Biochemist: The target is a bacterial protein, Immunity protein 26: MKRQRITEGAILEINIENEYFIYAQVLLKGLGYAFFDYKSKDKIKKLNDLLECKVLFIIAVYDDVVTKGVWKKIGKLPIRHDLLIQPMKFIQDPYDFNKCELYDPNTGEVTPATKGECTNLERAAVWEANHVEDRIKDYYLGRPNVWVERLKLK

The starting design is a 68-residue minibinder: SPEELGEARVKELLRKVEKAMKSPKAASFTEEERKMLEIMIAAAKEGNTIFPIRSLKMLERVYKRVNQ

Structure prediction before any mutation:
């Protein structure tokens, strides 16, 4: 398989169990991926349709999902204004759940935080492709995802 | 950055560090590092490599330490 480079704004086509396609975009500096609320049995025809989609979640994924061609680069779009700054993520001490921090994916900076400040944030973690695909499948089936549940604030 | 390693490389690093944990090089690991590495190694063997950023940074640090 030809190598794919990680490029800002690249649109990735993700085949869910040969049943439908969903799409993601590589964000600034390759520091994360936005996953669009767009599901279709057919491959997308107009990439610009993604510009108006809600974003399901924004997470880090291991780079070899792209470089090894697991998710296919099919084009590039400008990164929407609302995706230029990624939301903060939380870090929680595995032994003292009240010891929390905010992780800034845009800079890599870590700052102390209360547990309350971590509410409604994503945990600072790197996902693998198959578990991201499971998360998306569970979303469209209207059921909880085991990996999301394990990563919730404790 | 930890995501730049890639899933395959993370699994490889964990395998090498597991080997080092069974050798005299294990003396260089802190108790906290050892506990976290054991969790990561077990998870990877069960096919789960979703790891916190801090844990991946620790893995890189430990790998460099035992390869010097």
């Amino acid at each position: 398989m030809k190598r794919q480079r990680i490029t800002e704004g690249a649109i990735l086509e993700i085949n869910i169990e040969n049943e439908y396609f969903i799409y993601a975009q590589v964000l600034l500096k390759g520091l994360g991926y936005a996953f669009f609320d767009y599901k279709s049995k057919d491959k997308i025809k107009k990439l610009n349709d993604l510009l108006e989609c809600k974003v399901l979640f924004i997470i880090a994924v291991y780079d070899d999902v792209v470089t090894k061609g697991v998710w296919k680069k099919i084009g590039k779009l400008p990164i929407r204004h609302d995706l230029l700054i990624q939301p903060m993520k939380f870090i929680q001490d595995p032994y003292d759940f009240n010891k929390c921090e905010l992780y800034d994916p845009n800079t890599g900076e870590v700052t102390p935080a209360t547990k309350g400040e971590c509410t409604n944030l994503e945990r600072a973690a790197v996902w693998e492709a198959n578990h991201v695909e499971d998360r998306i499948k569970d979303y469209y089936l209207g059921r909880p995802n085991v990996w999301v549940e394990r990563l919730k604030l404790k | 950055s930890p995501e730049e390693l890639g899933e395959a490389r993370v699994k490889e690093l964990l395998r090498k560090v597991e080997k080092a944990m069974k050798s005299p090089k294990a003396a260089s690991f802190t108790e906290e590092e050892r506990k976290m590495l054991e969790i990561m190694i077990a998870a990877a063997k069960e096919g789960n490599t979703i790891f916190p950023i801090r844990s991946l940074k620790m893995l890189e640090r430990v790998y460099k330490r035992v390869n010097q």

How does it sit?

Structural biologist: The structures and binding changes here are all computed, and none is confirmed by measurement. A binder loop rests Ile50 on the target's Trp127, His131 and Trp147, while binder Phe51 and Ile53 form backbone hydrogen bonds with a target strand. The binder's first helix lies by target Tyr62, bringing its glutamates near the target's acidic Asp63, Asp64 and Glu128. This design is our reference until a candidate beats it.

Biochemist: Take the swaps T30S and E60A, in a binder loop and the fourth helix, where neither old residue steadily touches the target. Where does that candidate land?

Structural biologist: Far above the reference in the predictions, so both swaps carry forward. Neither new residue makes steady contact, but binder Met36 now meets target Pro94, and binder Ile50 reaches target Leu151. The benefit may be indirect, and neither swap can be credited alone.

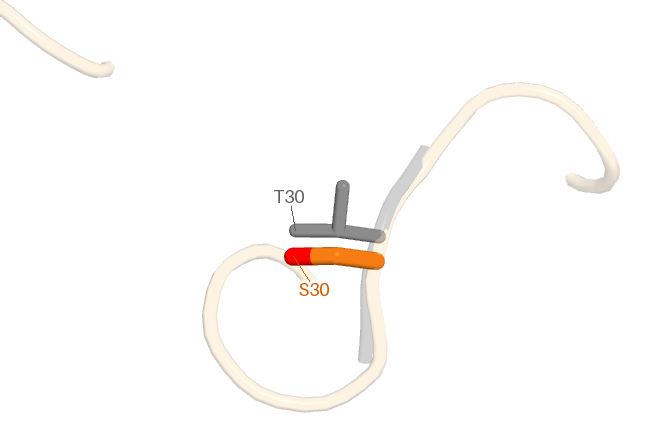
T30S, with no target residue near enough to draw; close-ups show old side chains gray, new ones orange and target residues blue. Throughout, dashed lines are the polar contacts of just the one model drawn; the description keeps to bonds found in a majority of the models.

Biochemist: Binder Val10 touches target Tyr62, and Ile53 sits against target Tyr103, Ala124 and Ala125. What would you anticipate from V10L with I53D?

Structural biologist: A steep decline in predicted binding, with no reliable pose. Burying aspartate's charge in a largely nonpolar patch is probably costly, though Leu10 may contribute.

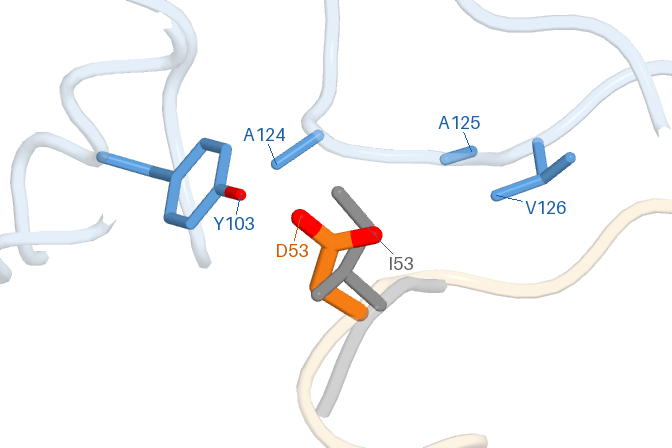
I53D laid onto the reference pose, by target Tyr103, Ala124, Ala125 and Val126.

Biochemist: Binder Glu4 grazes target Asp63, and Asn48 lies against target His131 and Trp147. How would you describe the impact of E4D with N48L?

Structural biologist: Strongly negative, most likely. The binder's placement becomes uncertain. Its loop may need a polar residue at 48, but the swaps can't be separated.

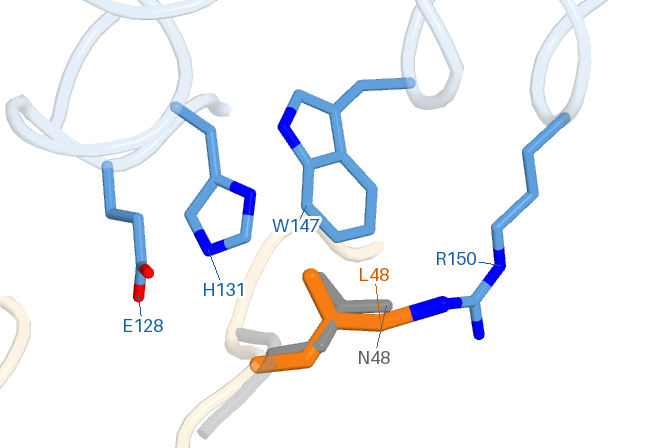
N48L beside target His131, Trp147 and Arg150.

Biochemist: Binder Leu5 makes a backbone hydrogen bond with target Asp63, as Ile53 does with target Ala124. What are L5H and I53Y likely to do to binding?

Structural biologist: Diminish it greatly, by prediction, and no convincing complex emerges. Tyrosine may be too bulky for isoleucine's spot, although His5 could also be responsible.

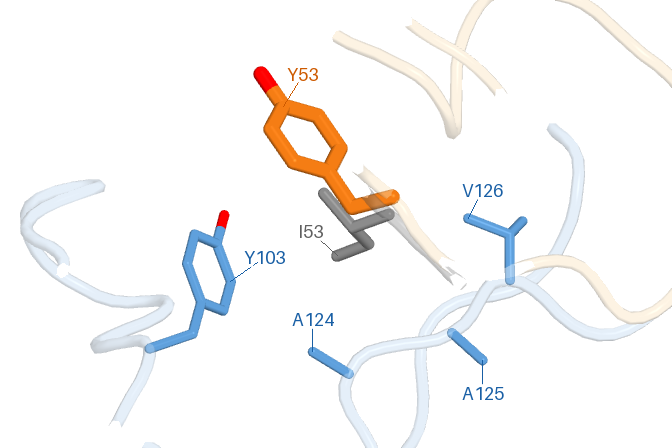
I53Y beside target Tyr103, Ala124 and Ala125.

Biochemist: Binder Phe51 pairs its backbone with target Val126. Say what F51L does to the interaction.

Structural biologist: It loosens the modelled interaction. The hydrogen bond survives, and binder Thr49 gains packing against target Glu128, so the contacts don't explain the loss.

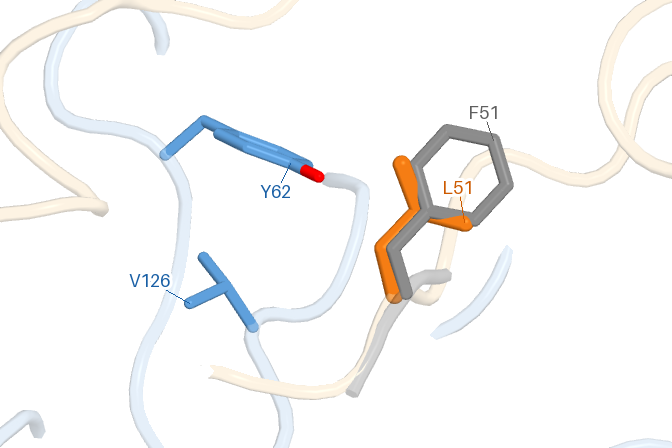
F51L near target Tyr62 and Val126.

Biochemist: Binder Ile50 nestles among the target's aromatic rings, and Leu56 touches target Tyr62 and Val126. Is I50L with L56R worth pursuing?

Structural biologist: No, it's predicted to bind far worse and has no dependable pose. Leucine branches differently from isoleucine, and arginine brings charge to a hydrophobic contact; either could spoil the fit.

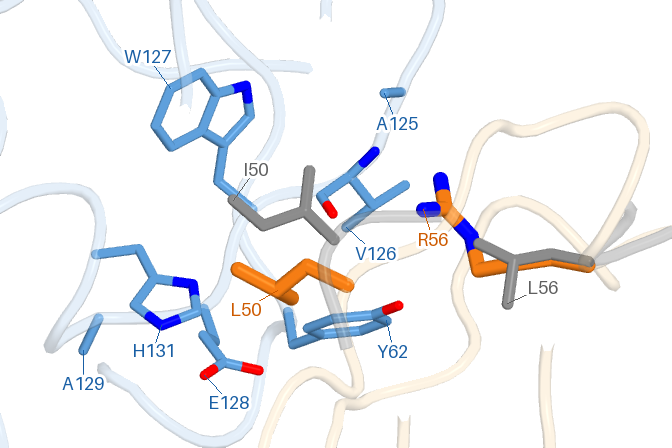
I50L and L56R laid onto the reference pose, by target Tyr62, Val126, Trp127 and His131.

Biochemist: Back to binder Phe51 and its backbone bond to target Val126. Where does F51G land?

Structural biologist: Far below the reference, as computed, with no settled placement. Since leucine also falls short, I suspect the ring helps hold the loop in shape, which flexible glycine would do poorly.

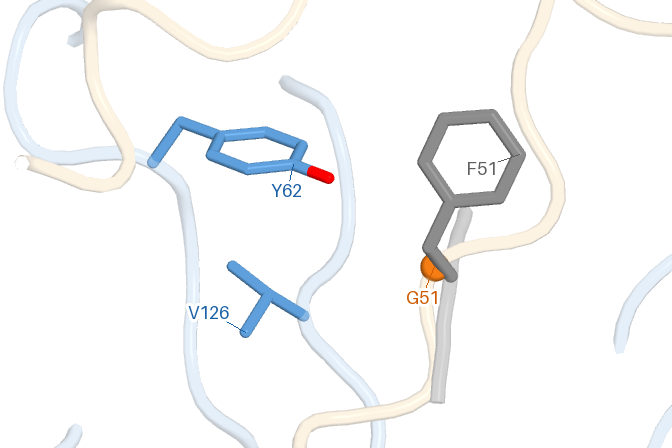
F51G laid onto the reference pose, near target Tyr62 and Val126.

Biochemist: Gly6, in the binder's first helix, only brushes target Tyr62, Asp63 and Asp64. What do you expect from G6R?

Structural biologist: An improvement in predicted binding, making this the reference. The pose shifts: Arg6 lies against target Glu128 and Asn130, and binder Pro2 gains target Val70, Ala129 and Asn130. Binder Glu7 leaves target Tyr62, Asp64 and Glu128. A positive side chain plausibly suits this acidic surface, and the shift may ease repulsion between glutamates.

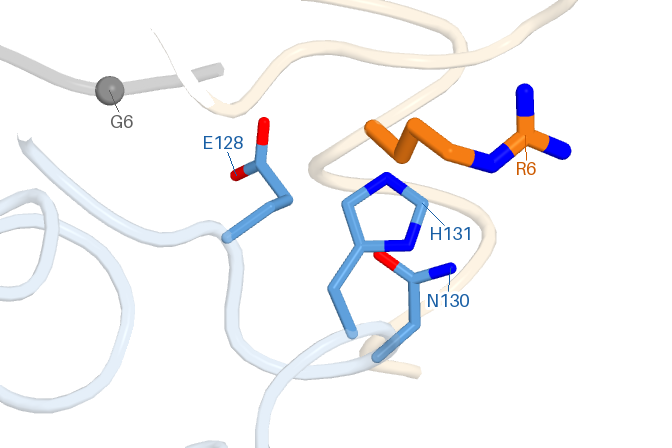
G6R with the old binder laid onto the new pose, by target Glu128, Asn130 and His131.

Biochemist: Binder Arg6 now meets target Glu128 and Asn130, while Lys35, in the third helix, touches target Tyr95. What's the impact of R6I with K35H?

Structural biologist: Very negative, most likely, and the binder can't be placed with confidence. Losing arginine beside an acidic surface is a plausible cause, though His35 may share the blame.

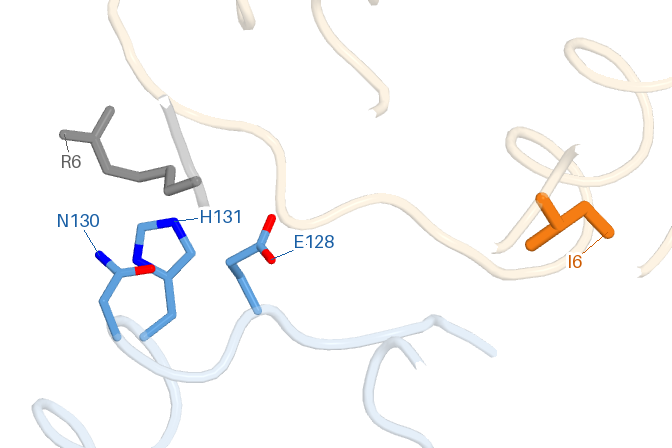
R6I laid onto the reference pose, by target Glu128 and Asn130.

Biochemist: At those same contacts, what are R6A and K35R likely to do?

Structural biologist: Sharply diminish predicted binding. Arg35 keeps target Tyr95, but the pose shifts and Ala6 meets target Asp64. Binder Pro2 loses the contacts it gained, and binder Glu7 returns near target Glu128. That reversal suggests Arg6 sets the helix's position, although this pair doesn't isolate it.

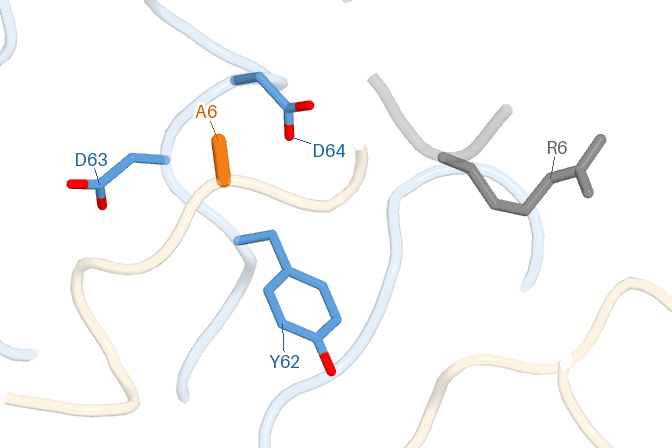
R6A with the old binder laid onto the new pose, by target Tyr62, Asp63 and Asp64.

Biochemist: Binder Pro2 rests on target Val70, Ala129, Asn130 and Glu133; binder Pro52 skims target Ala124 and Ala125. What does P2N with P52W do to the interaction?

Structural biologist: It's predicted to loosen it greatly. Trp52 reaches target Ile91 and Ala124, but Asn2 has no steady partner, and binder Leu5 and Arg9 lose packing. Losses along the first helix may outweigh any gain in the loop.

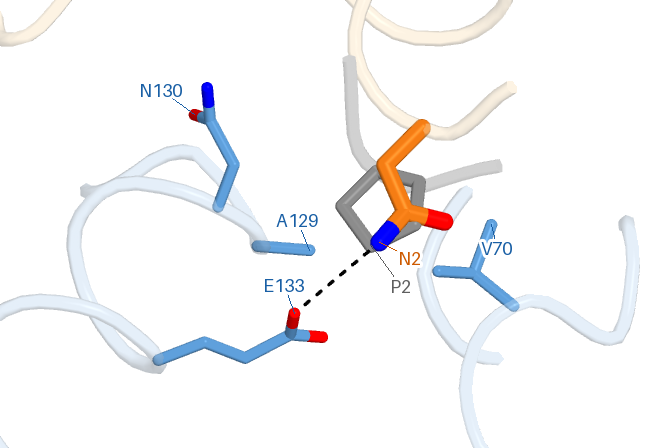
P2N with target Val70, Ala129, Asn130 and Glu133.

Biochemist: Is replacing those same prolines through P2R and P52M worth pursuing?

Structural biologist: No, expected binding is far worse, without a trustworthy pose. Proline restricts the backbone, and that rigidity may matter at either site.

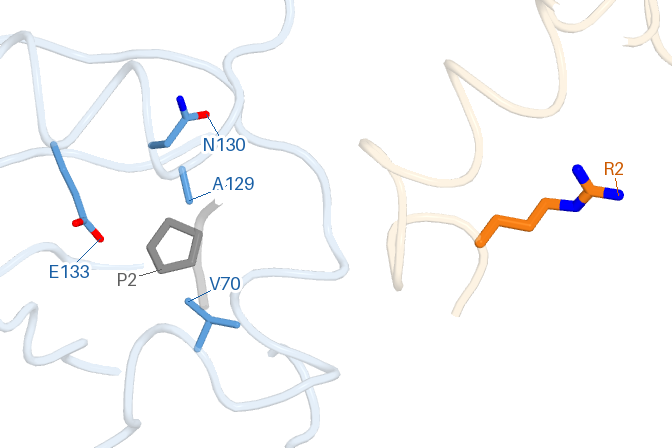
P2R laid onto the reference pose, by target Val70, Ala129, Asn130 and Glu133.

Biochemist: In the reference, binder Leu5 sits against target Asp64, Val65 and Val70. Where does L5M land?

Structural biologist: Far below it in the predictions. Met5 finds no lasting contact, the pose shifts, and binder Pro2 loses packing too. Leucine's branched shape may seat the helix better than flexible methionine.

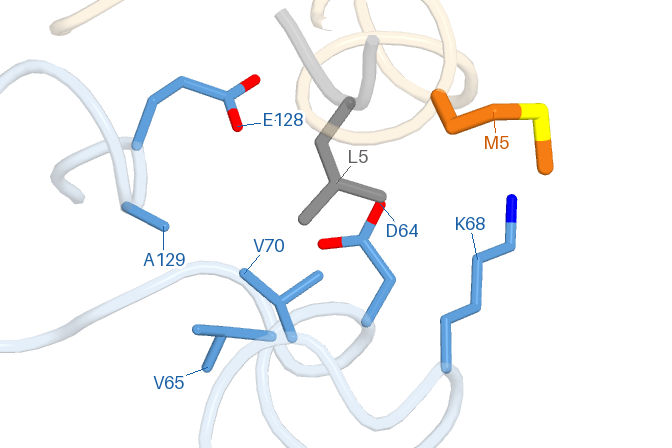
L5M near target Asp64, Val65 and Val70.

Biochemist: Binder Asn48 leans on target Trp147. What would you anticipate from N48S?

Structural biologist: A decline in computed binding. Serine still touches that tryptophan, so the contacts offer no clear explanation.

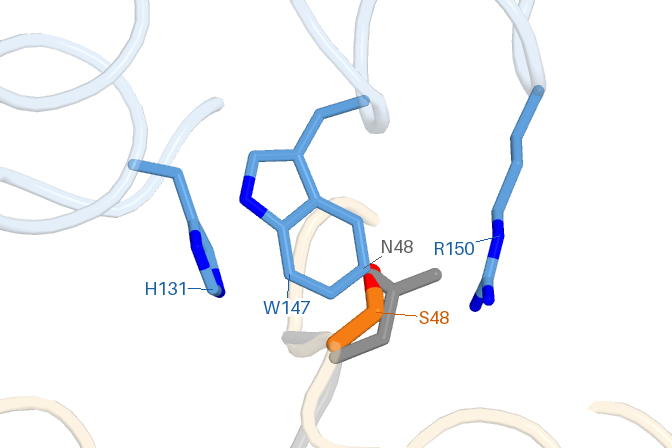
N48S beside target His131, Trp147 and Arg150.

Biochemist: Arg54, in the binder's fourth helix, touches target Ile91 and forms a salt bridge with target Glu101. How would you describe the impact of R54Y?

Structural biologist: Heavily negative, most likely. Tyrosine contacts target Ile91 and Pro94 but can't form the bridge. The pose shifts and binder Pro2 loses contacts, so that charge pair may help orient the whole binder.

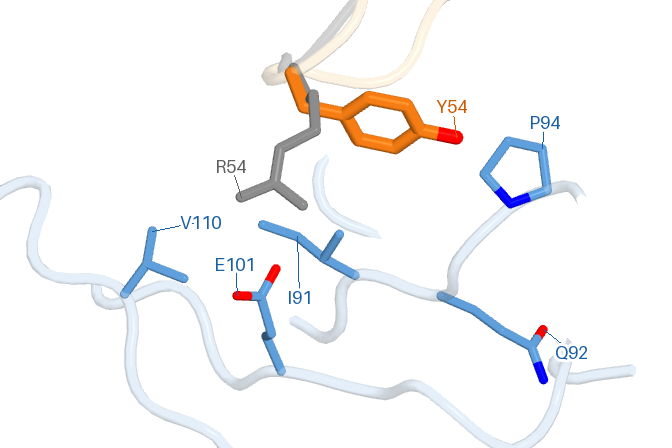
R54Y among target Ile91, Pro94 and Glu101.

Biochemist: Binder Arg9 lies against target Tyr62 and forms salt bridges with target Asp64 and Glu128. Binder Ile50 contacts target Trp127, His131, Trp147 and Leu151. What's R9L with I50M likely to do?

Structural biologist: Weaken predicted binding severely, leaving no credible pose. Leucine can't make those bridges, and methionine may fit the aromatic patch poorly; either might account for it.

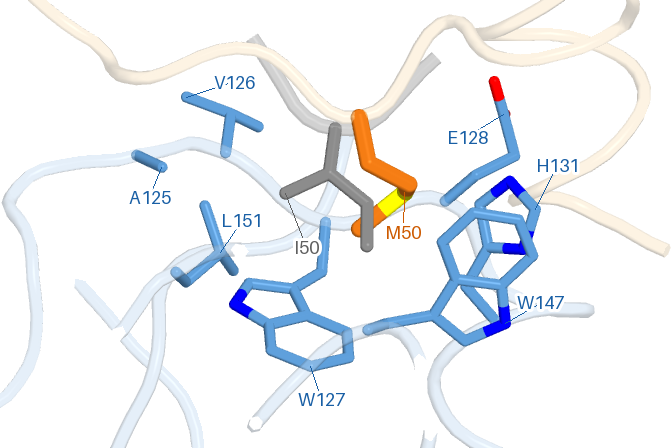
I50M laid onto the reference pose, by target Trp127, His131, Trp147 and Leu151.

Biochemist: Say what R9I does alone, replacing that same bridging arginine.

Structural biologist: It greatly loosens the modelled interaction. Ile9 has no stable contact, the pose moves, and binder Pro2 loses packing. The salt bridges probably help anchor the first helix.

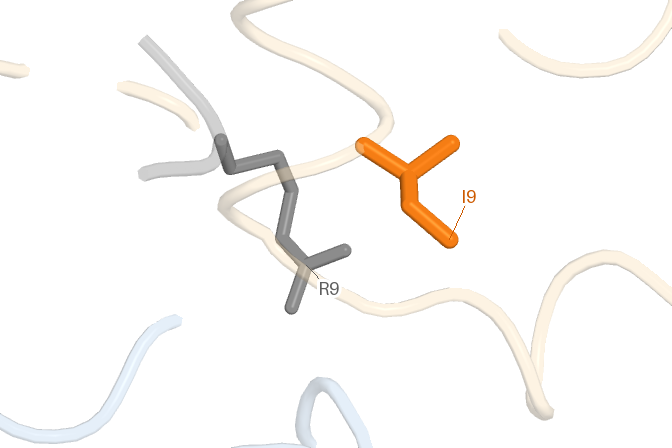
R9I with the old binder laid onto the new pose and no target residue near enough to draw.

Biochemist: Consider binder Leu5 again, against target Asp64, Val65 and Val70. Is L5I worth pursuing?

Structural biologist: No, it's predicted to bind worse. Isoleucine keeps target Asp64 and Val65 but trades Val70 for Lys68. Together with methionine's result, that suggests shape matters here beyond hydrophobicity.

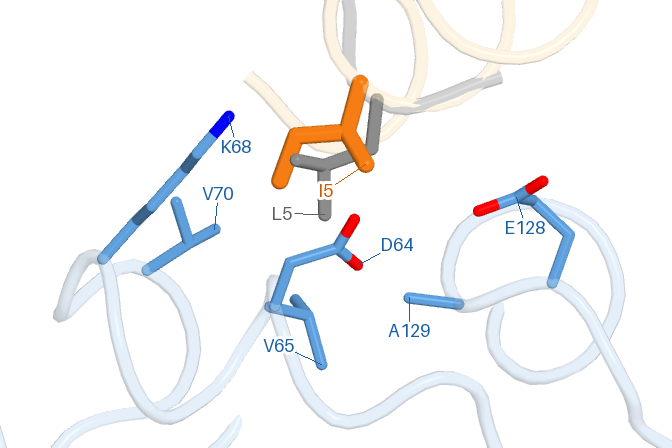
L5I near target Asp64, Val65, Lys68 and Val70.

Biochemist: Which design comes out best overall?

Structural biologist: The one carrying T30S, E60A and G6R, predicted to bind far better than the start, with a confidently modelled interface: SPEELREARVKELLRKVEKAMKSPKAASFSEEERKMLEIMIAAAKEGNTIFPIRSLKMLARVYKRVNQ

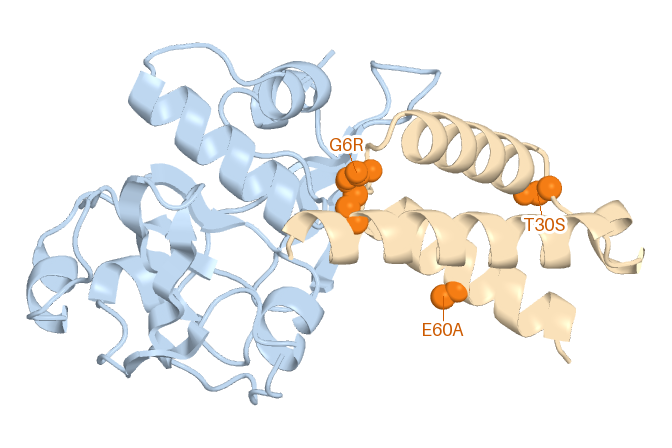
The final complex, with the target pale blue, the binder pale orange, and the side chains from G6R, T30S and E60A as orange spheres.

Biochemist: So what does this target want from a binder?

Structural biologist: The predictions favor arginines at binder positions 6 and 9, facing the target's acidic surface around Glu128, with Pro2 and Leu5 seating that helix against target Val70. In the binder's loop, they favor Asn48 over serine beside target Trp147, hydrophobic Ile50 in the aromatic patch, and phenylalanine at 51, whose backbone pairs with target Val126. In the fourth helix, they favor nonpolar Ile53 against target Tyr103, Ala124 and Ala125, and positive Arg54 opposite target Glu101.

They argue against removing those salt bridges, shrinking binder Phe51 or reshaping binder Leu5, even conservatively. Charge or extra bulk at 53, and replacements for binder Pro2, Ile50, Pro52 or Leu56, also look unfavorable, though that evidence comes only from paired swaps.